Antibody Fv variants against a Prevotellaceae DUF4406 domain-containing protein

The Fv covered a largely helical face of a DUF4406 domain-containing protein from Prevotellaceae, along with neighbouring loops and strands. All structures and binding outcomes described here were computed, and experiments might show something different.

Target sequence: MRNKKTRKARVYISGPMSGRTKKDYMLHFHRIEQLIRESDEQPVNPTRMWGILQPLFERIPYKYQVILDCLFLASCDEICLLKGHESSRGCALEKEVARWLNLRFCYE

Starting Fv: VH: QVQLQQWGAGLLKPSETLSLTCGVYGESVDKIFLSWVRQPPGKRLEWIGEILYPDLADYHPSLKSRVTISLDMSKNQFSLNLTSVTAADTAVYFCARPPSKSQEGVEPWGQGTLVTVSS VL: DIQMTQSPSFVSASVGDRVTITCRASQGITRYLAWYQQKPGKAPKLVIYAATKLISGVPSRFSGSGSGTEFTLTISSLQPEDFATYYCQHLLPDSSFGQGTKLEIK

Computed backbone of the complex, before any changes:
């Protein structure tokens, strides 16, 4: 028996940040976030999903940031991989977690 | 609801610069992607490019060297410039929002502008 | 550069017929694919977004399906108001349109 409202698919955005300016990767993630939202889906954007805690979160070592972000990934139905993900260590970890969780994969 | 109105010169000579402007009503240009699409007479739709505030733009590779899309925040408008036009650039030009659920009940495409490049 | 190819280019069909239009990409693309209906002299009208999702106000006889390289638009029972040219558009990584399918009603 189906609920009147179907839960929106939650789509995690995974892409490179290291070696890029903050402005560059935030605009890139924002473009994909907008497309997901406009497609009646729920984006999960690691550049801003911590809300007011985001600046504090960004001060911890990057490897712990990626691990903590994977907790959000566990709540998702799909991972969307941005261009450049192949050379990103953070994306590599997120991809392995997503595989283990049997998430759907979407490539930019 | 979002509405798009467009304007600009419709008759050009070869080598001139095509310049069109699209006014956005009901939503700020810094909140959405905005695109230009053209349709040559009797031919298919051709995506030209898109822009997201402040300056994230992506263009069709075949037009990239000649096209610029820009935003004017003070007037809530965005524009298309296409340099060095030829007869092949004759088309109806549309400004548009990307496809989304937010297009319900309102068609967020501009009315279209026929641009003719005379020989 | 991703090329989108639609088939067939023309369809002539009667009211009540089932019509299927196919859009094929030159390489794998995302589900972020739209279908448009365009009548002469008008701007295109969105019918399907995200490959399968129907825009509110569009009749339920329209449906979309597909993934990877092949996507379809199906009209289950053709009506006179459905004559038009139909286009697909992919949105990632770049954007381009198919060449269109003209649907004529007998």
């Amino acid at each position: 028996m189906r609920n009147k409202k179907t839960r929106k698919a939650r789509v995690y955005i995974s892409g490179p940040m290291s070696g890029r300016t903050k402005k560059d990767y935030m605009l890139h993630f924002h473009r994909i976030e907008q497309l997901i939202r406009e497609s009646d889906e729920q984006p999960v954007n690691p550049t801003r999903m911590w809300g007011i805690l985001q600046p504090l979160f960004e001060r911890i070592p990057y490897k712990y940031q990626v691990i903590l972000d994977c907790l959000f990934l566990a709540s998702c139905d799909e991972i969307c991989l941005l261009k450049g993900h192949e050379s990103s260590r953070g994306c590599a970890l997120e991809k392995e977690v997503a595989r283990w969780l049997n998430l759907r994969f979407c490539y930019e | 609801q979002v509405q798009l109105q467009q304007w600009g010169a419709g008759l050009l000579k070869p080598s001139e610069t095509l310049s069109l402007t699209c006014g956005v009503y009901g939503e700020s240009v810094d909140k959405i992607f905005l695109s230009w699409v053209r349709q040559p007479p009797g031919k298919r739709l051709e995506w030209i490019g898109e822009i997201l505030y402040p300056d994230l733009a992506d263009y069709h590779p075949s037009l990239k060297s000649r096209v610029t899309i820009s935003l004017d925040m003070s007037k809530n408008q965005f524009s298309l410039n296409l340099t060095s036009v030829t007869a092949a650039d004759t088309a109806v030009y549309f400004c548009a929002r990307p496809p989304s659920k937010s297009q319900e009940g309102v068609e967020p495409w501009g009315q279209g502008t026929l641009v003719t490049v005379s020989s | 550069d991703i090329q989108m190819t639609q088939s067939p280019s023309f369809v002539s069909a009667s009211v009540g017929d089932r019509v299927t239009i196919t859009c094929r990409a030159s390489q794998g693309i995302t589900r972020y694919l739209a279908w448009y209906q365009q009548k002469p002299g008008k701007a295109p009208k969105l019918v399907i977004y995200a490959a399968t999702k129907l825009i509110s106000g569009v009749p339920s006889r329209f449906s979309g399906s597909g993934s990877g390289t092949e996507f379809t638009l199906t009209i289950s029972s053709l009506q006179p108001e459905d004559f038009a040219t139909y286009y697909c558009q992919h949105l990632l990584p770049d954007s381009s349109f198919g060449q269109g399918t003209k649907l004529e009603i007998k």

Binder residues carry the prefix H: or L: and are numbered sequentially along each chain, not by an antibody scheme; residues without a prefix belong to the target. In the starting model, the heavy chain lay across L27, H30, R31 and Q34 and reached E38 and D40. The light chain covered L35, S39, E41, E78, K83, C106 and E108. Each variant was built on and compared with the baseline, the best design up to that point.

1. Introduced into the starting design, L:L92T greatly boosted predicted binding. The leucine in CDR-L3 had rested on L35, whereas the smaller, polar threonine lay against E108, and the whole Fv shifted. L:P93 came onto R31, L:Y49 onto E38 and H:F33 onto L27, while the salt bridges from H:R97 to E38 and L:K53 to E41 were lost. The gain may have owed more to this reseating than to the threonine's own contact. The variant became the baseline.

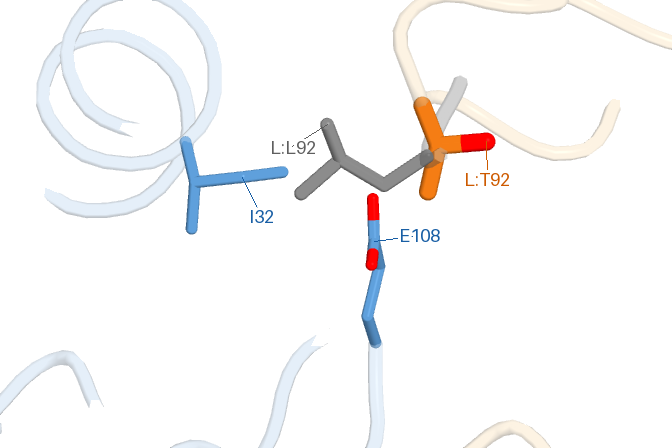
L:L92T near target I32 and E108, with the old binder laid onto the new pose; in the close-ups the old side chain is gray, the new one orange and target residues blue. Throughout, dashed lines are the polar contacts of just the one model drawn; the text counts only contacts that most of the models share.

2. Predicted affinity following L:T30S turned out higher. In CDR-L1, the threonine had touched C106 and hydrogen-bonded to the backbone of Y107. Serine lay against E108 instead, pairing with it backbone to backbone, and L:G28 gained a backbone hydrogen bond to K83, although L:D94 lost its salt bridge there. Removing the methyl branch plausibly let the loop settle more comfortably along the target's C-terminus. The substitution was kept.

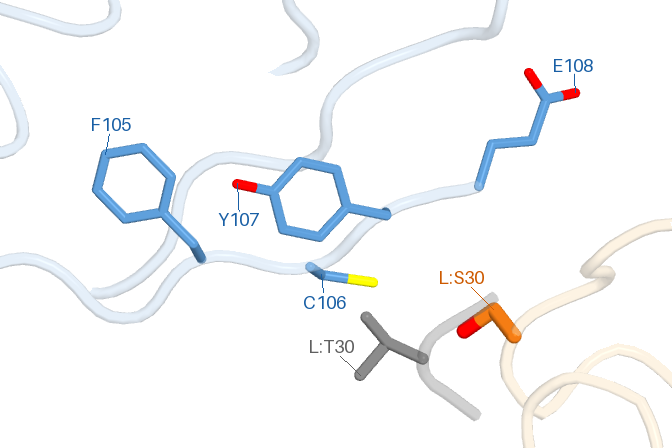
L:T30S beside target F105, C106, Y107 and E108.

3. For L:G28Q, the computed result was improved binding. Glutamine made the same backbone hydrogen bond to K83 as glycine had, and H:K101 lost its salt bridge with D40, so the contacts did not explain the gain. Replacing a flexible glycine may have steadied CDR-L1. This substitution joined L:L92T and L:T30S in the baseline.

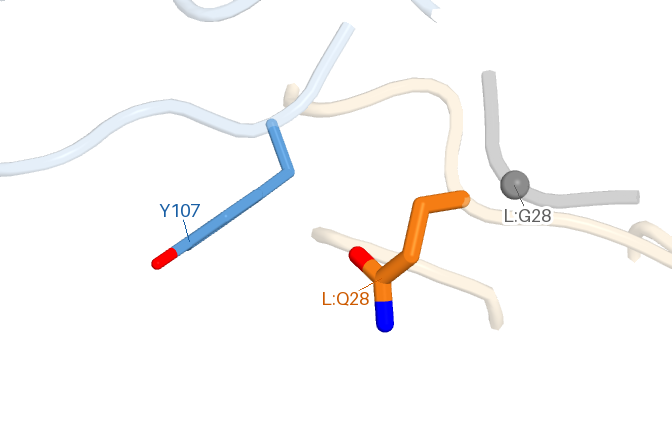
L:G28Q with target Y107.

4. Judged against the baseline, the L:R31K variant's modelled hold on the target was looser. This CDR-L1 arginine had formed salt bridges with both E41 and E78, but lysine retained only the one to E41. A broad guanidinium group can span neighbouring carboxylates more readily than a compact amine, which probably accounted for the difference. The H:K101 bridge to D40 returned without making up the loss, and the arginine stayed.

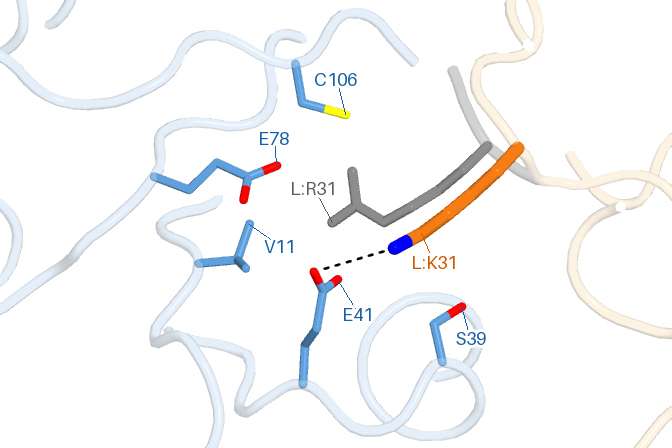
L:R31K among target V11, S39, E41, E78 and C106.

5. The binder carrying L:S95P underperformed the baseline in predicted binding. Neither residue made lasting contact with the target from this CDR-L3 position. Nearby, however, the backbone of L:L91 lost its hydrogen bond to target R31. Proline restricts backbone geometry, so it may have reshaped the loop enough to disturb that bond from a distance. The serine was retained.

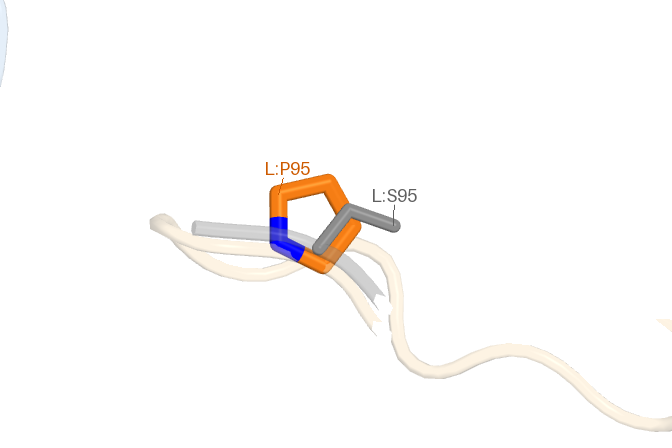
L:S95P, with no target residue close enough to be drawn.

6. Placed in the baseline, L:Y32A severely impaired predicted binding. The CDR-L1 tyrosine had packed against L35, in a largely nonpolar neighbourhood that included I36, C80 and C106. With alanine, no reliable binding pose emerged, so new contacts could not be assigned. A methyl group presumably left bare much of the surface that the ring had covered. The variant was dropped.

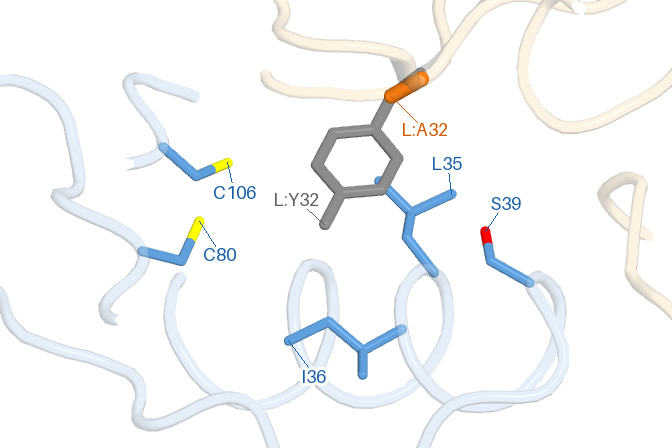
L:Y32A laid onto the earlier design's pose, with target L35, I36, S39, C80 and C106.

7. Computed affinity following L:Y32K came out lower. Lysine still reached L35, as tyrosine had, and also touched E108 and hydrogen-bonded to the Y107 backbone. The Fv shifted, bringing L:Q27 onto Y107 and L:Q28 onto C106 but taking H:F33 off H30 and Q34. The long aliphatic stem seemed to replace part of the ring's packing, which would explain why lysine cost less than alanine. Tyrosine remained in the baseline.

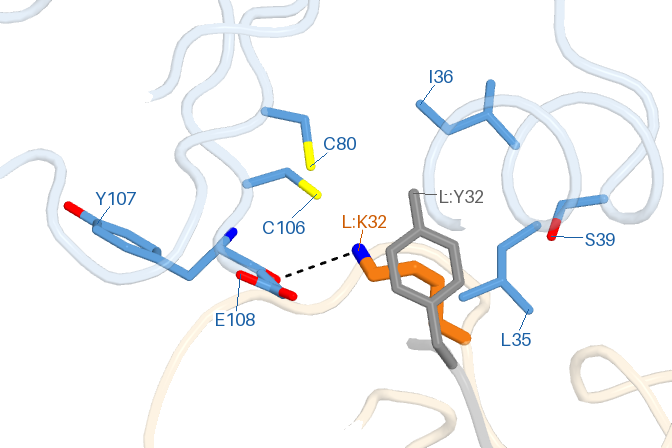
L:Y32K with target L35, I36, S39, C80, C106, Y107 and E108.

8. H:D55N left predicted binding essentially unaffected. The CDR-H2 aspartate had formed a salt bridge with K23, whereas the neutral asparagine only grazed that lysine. This charge pair sat at the edge of the interface, where competition from water probably left it worth little. The baseline did not change.

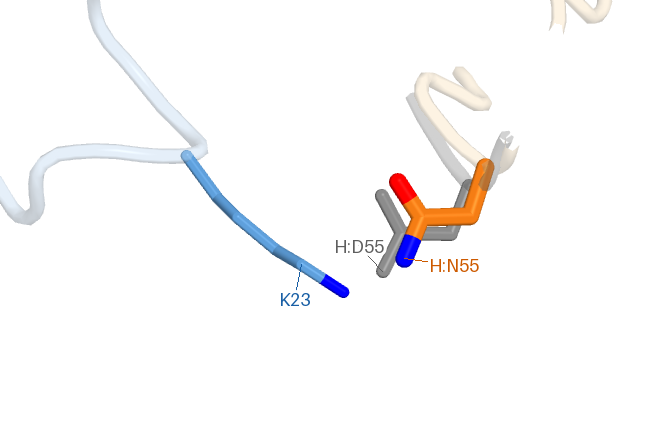
H:D55N beside target K23.

9. Compared with the baseline, the L:Q27E variant's predicted hold was neither firmer nor looser. Glutamine and glutamate both lay against K83 from CDR-L1. A negative charge beside a lysine might have been expected to help, but no salt bridge formed between them. The H:K101 bridge to D40 reappeared, again without evident benefit, and the substitution was not carried forward.

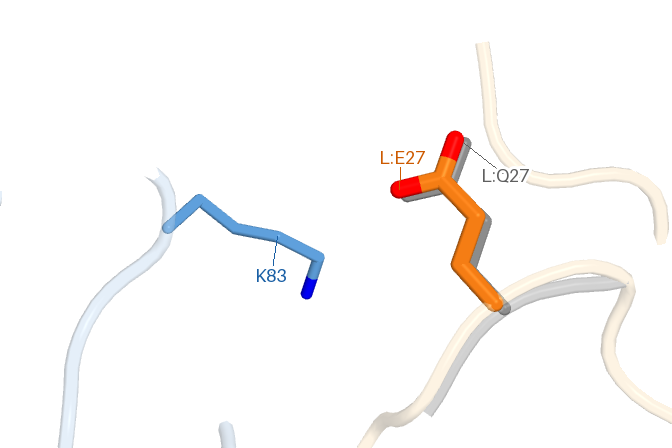
L:Q27E beside target K83.

10. The Fv carrying H:F33W roughly matched the baseline in computed binding. The CDR-H1 phenylalanine had covered L27, H30, R31 and Q34. Tryptophan kept R31 and Q34 but lay further along the helix, reaching L35 and E38. H:L52 gained packing on R31 and Q34, while H:L56 left M26 and H:D58 left L27. The larger ring apparently traded one stretch of helix for another, and phenylalanine was kept.

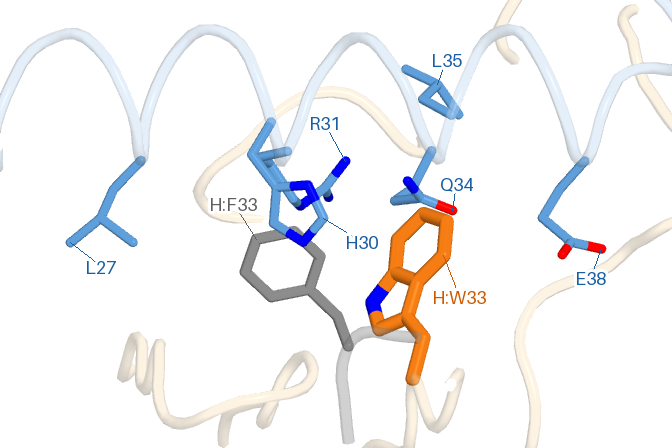
H:F33W against target L27, H30, R31, Q34, L35 and E38.

11. In the baseline background, L:L91W sharply weakened predicted binding. The CDR-L3 leucine had packed on L35 while its backbone hydrogen-bonded to target R31. Tryptophan touched L35 and E38, but the hydrogen bond was gone, as were heavy-chain contacts with M26 and from H:D58 to L27. The bulky indole may have held the loop away from the helix. The variant was rejected.

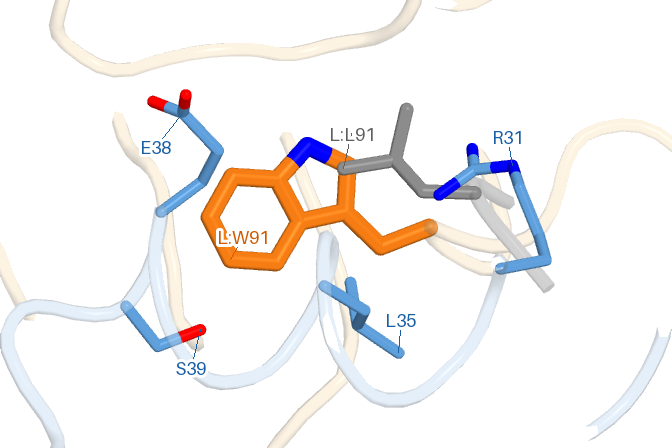
L:L91W with target R31, L35, E38 and S39.

12. Modelled affinity following L:L91F was much lower. Like tryptophan, phenylalanine preserved the leucine's contact with L35 but lost the backbone bond to target R31. L:P93 also came off R31 and L:Y49 lost its hydrogen bond to E38, which a restored salt bridge from H:R97 to E38 did not offset. Even the smaller aromatic ring appeared too large for this position, and leucine stayed.

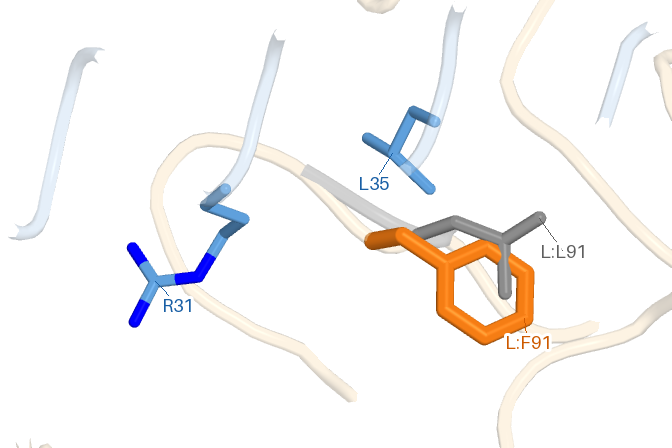
L:L91F with target R31 and L35.

13. The prediction for L:L91P was binding about unchanged. Proline retained both the packing on L35 and the backbone hydrogen bond to target R31, while contacts elsewhere were exchanged. Taken with the aromatic variants, this suggested that the position needed a modest nonpolar side chain that let the backbone approach the arginine, and that leucine itself was replaceable. Offering no gain, proline was not adopted.

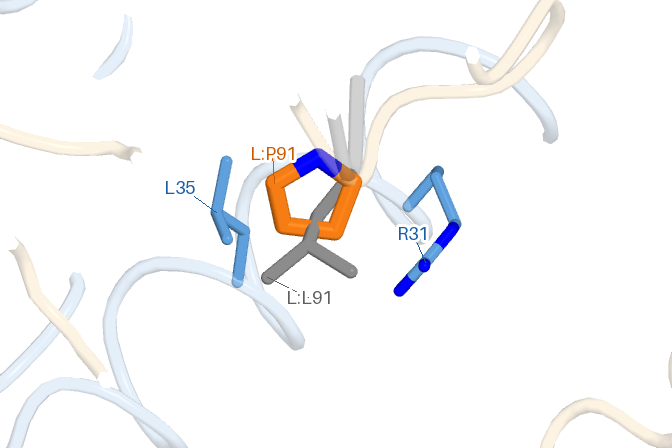
L:L91P with target R31 and L35.

14. Set against the baseline, the H:L56F variant's computed hold was about the same. The CDR-H2 leucine had lain on M26, L27 and H30, whereas phenylalanine lay on L27 and R31. H:L52 gained contact with R31, but H:F33 gave up L27 and H30. Either hydrophobic side chain seemed able to cover this part of the helix, with its neighbours adjusting around it. The leucine was retained.

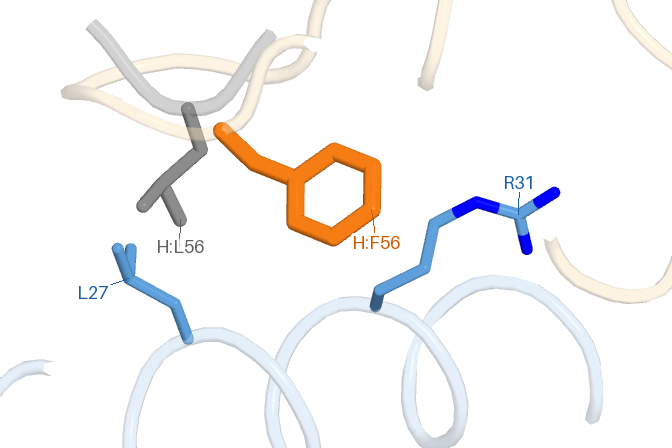
H:L56F with target L27 and R31, the old binder laid onto the new pose.

15. With H:E50D, the Fv fell short of the baseline in predicted binding. The glutamate at the base of CDR-H2 had both packed against target R31 and formed a salt bridge with it. Aspartate kept the bridge but lost the packing, and H:F33 slipped off L27 and H30. Charge alone was apparently insufficient, and the extra methylene probably allowed a better fit around the arginine. Glutamate stayed.

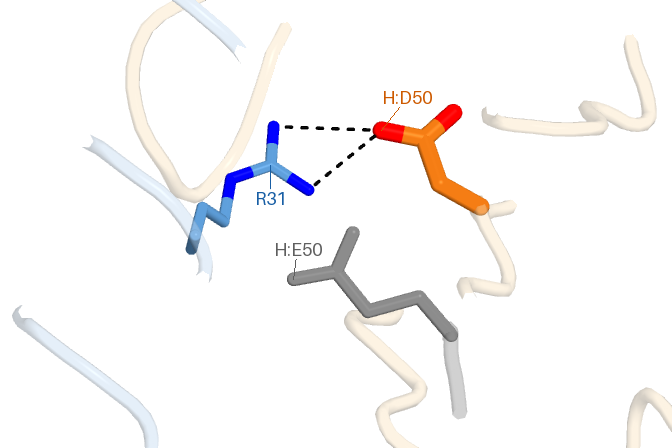
H:E50D facing target R31.

16. Swapped into the baseline, L:S30Y strongly impaired modelled binding. The serine's backbone was by now paired with that of Y107. Tyrosine packed on C106 and E108 but lost this pairing, and the contacts of L:Q27 with K83 and H:D55 with K23 also disappeared. Together with serine's advantage over threonine, this suggested that a small side chain best suited the close approach to the target's C-terminus. Serine was kept.

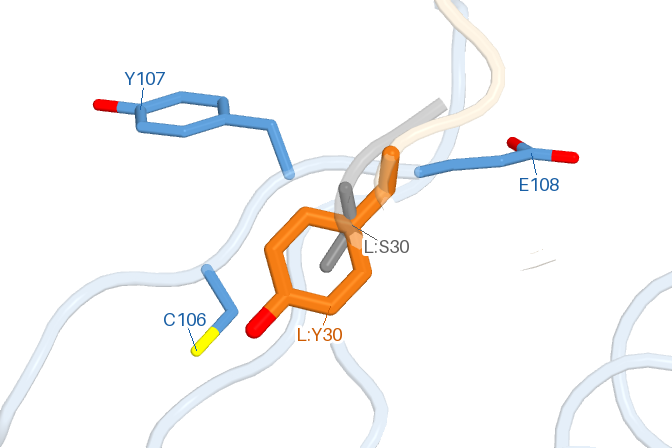
L:S30Y against target C106, Y107 and E108.

17. Predicted affinity following L:Y32S was far lower. The tyrosine's packing on L35 gave way to a complex too uncertain to interpret, as it had with alanine. A hydroxyl on so short a side chain was presumably no substitute for the ring's reach and nonpolar surface. The baseline stood.

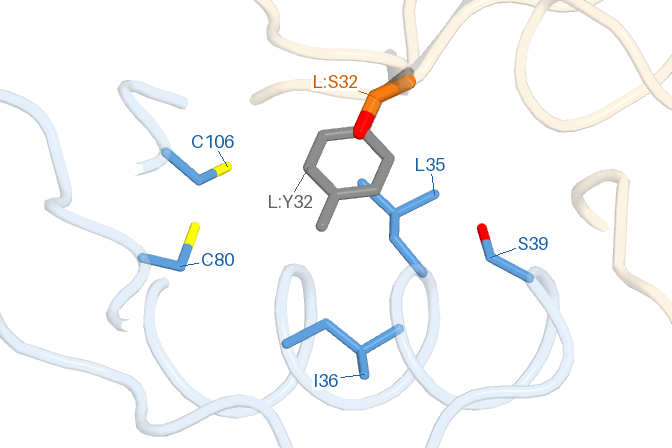
L:Y32S laid onto the earlier design's pose, with target L35, I36, S39, C80 and C106.

18. For L:Y32N, the computed outcome was much poorer binding. Again the Fv found no dependable pose once the tyrosine on L35 was removed. Asparagine is larger than serine but still short and polar. Of the replacements at this position, only lysine had supported a defined complex, consistent with a need for length and hydrocarbon surface. Tyrosine was retained.

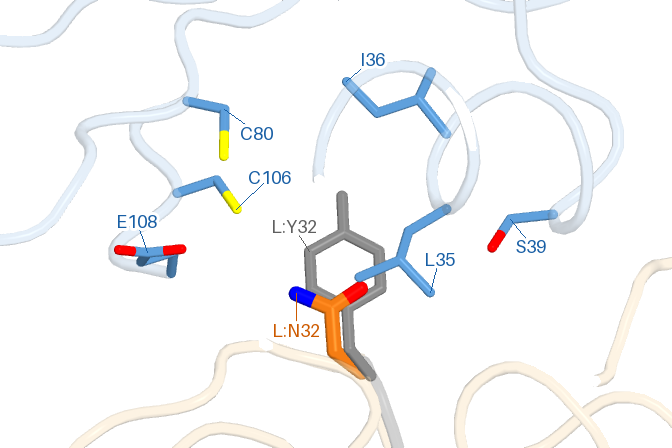
L:Y32N laid onto the earlier design's pose, with target L35, I36, S39, C80, C106 and E108.

The best design overall was variant 3, carrying L:G28Q, L:T30S and L:L92T. It was predicted to bind far better than the starting Fv, although confidence in its modelled interface was only moderate.

Final Fv: VH: QVQLQQWGAGLLKPSETLSLTCGVYGESVDKIFLSWVRQPPGKRLEWIGEILYPDLADYHPSLKSRVTISLDMSKNQFSLNLTSVTAADTAVYFCARPPSKSQEGVEPWGQGTLVTVSS VL: DIQMTQSPSFVSASVGDRVTITCRASQQISRYLAWYQQKPGKAPKLVIYAATKLISGVPSRFSGSGSGTEFTLTISSLQPEDFATYYCQHLTPDSSFGQGTKLEIK

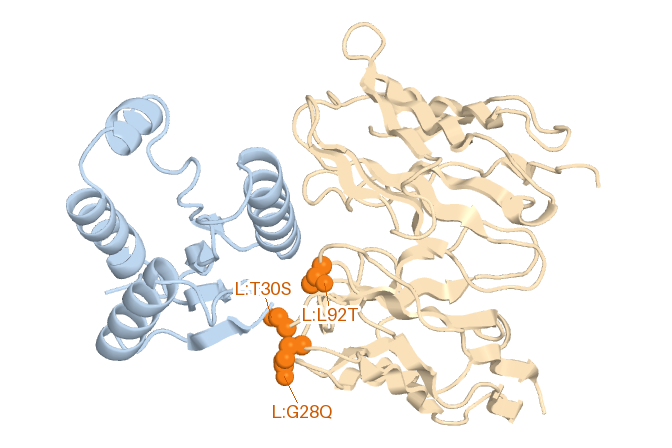
The whole final complex, with the target pale blue, the binder pale orange and side chains that differ from the start as orange spheres.

The predictions favored a binder that covered target L35 and engaged target R31 from both chains. That meant tyrosine at L:32, a modest nonpolar residue such as leucine or proline at L:91 with its backbone bonded to R31, and glutamate at H:50 for reach as well as charge. The acidic pair E41 and E78 was better served by arginine than lysine at L:31. Near the target's C-terminus and K83, the models preferred threonine to leucine at L:92, a small serine at L:30 and glutamine to glycine at L:28.

The heavy chain's cover of the helix was more forgiving, accepting phenylalanine or tryptophan at H:33 and leucine or phenylalanine at H:56, and charges facing K23 or K83 made little predicted difference. The changes to avoid, on these predictions, were replacing the ring at L:32, especially with a short side chain, placing aromatic bulk at L:30 or L:91, shortening H:50, and putting proline at L:95.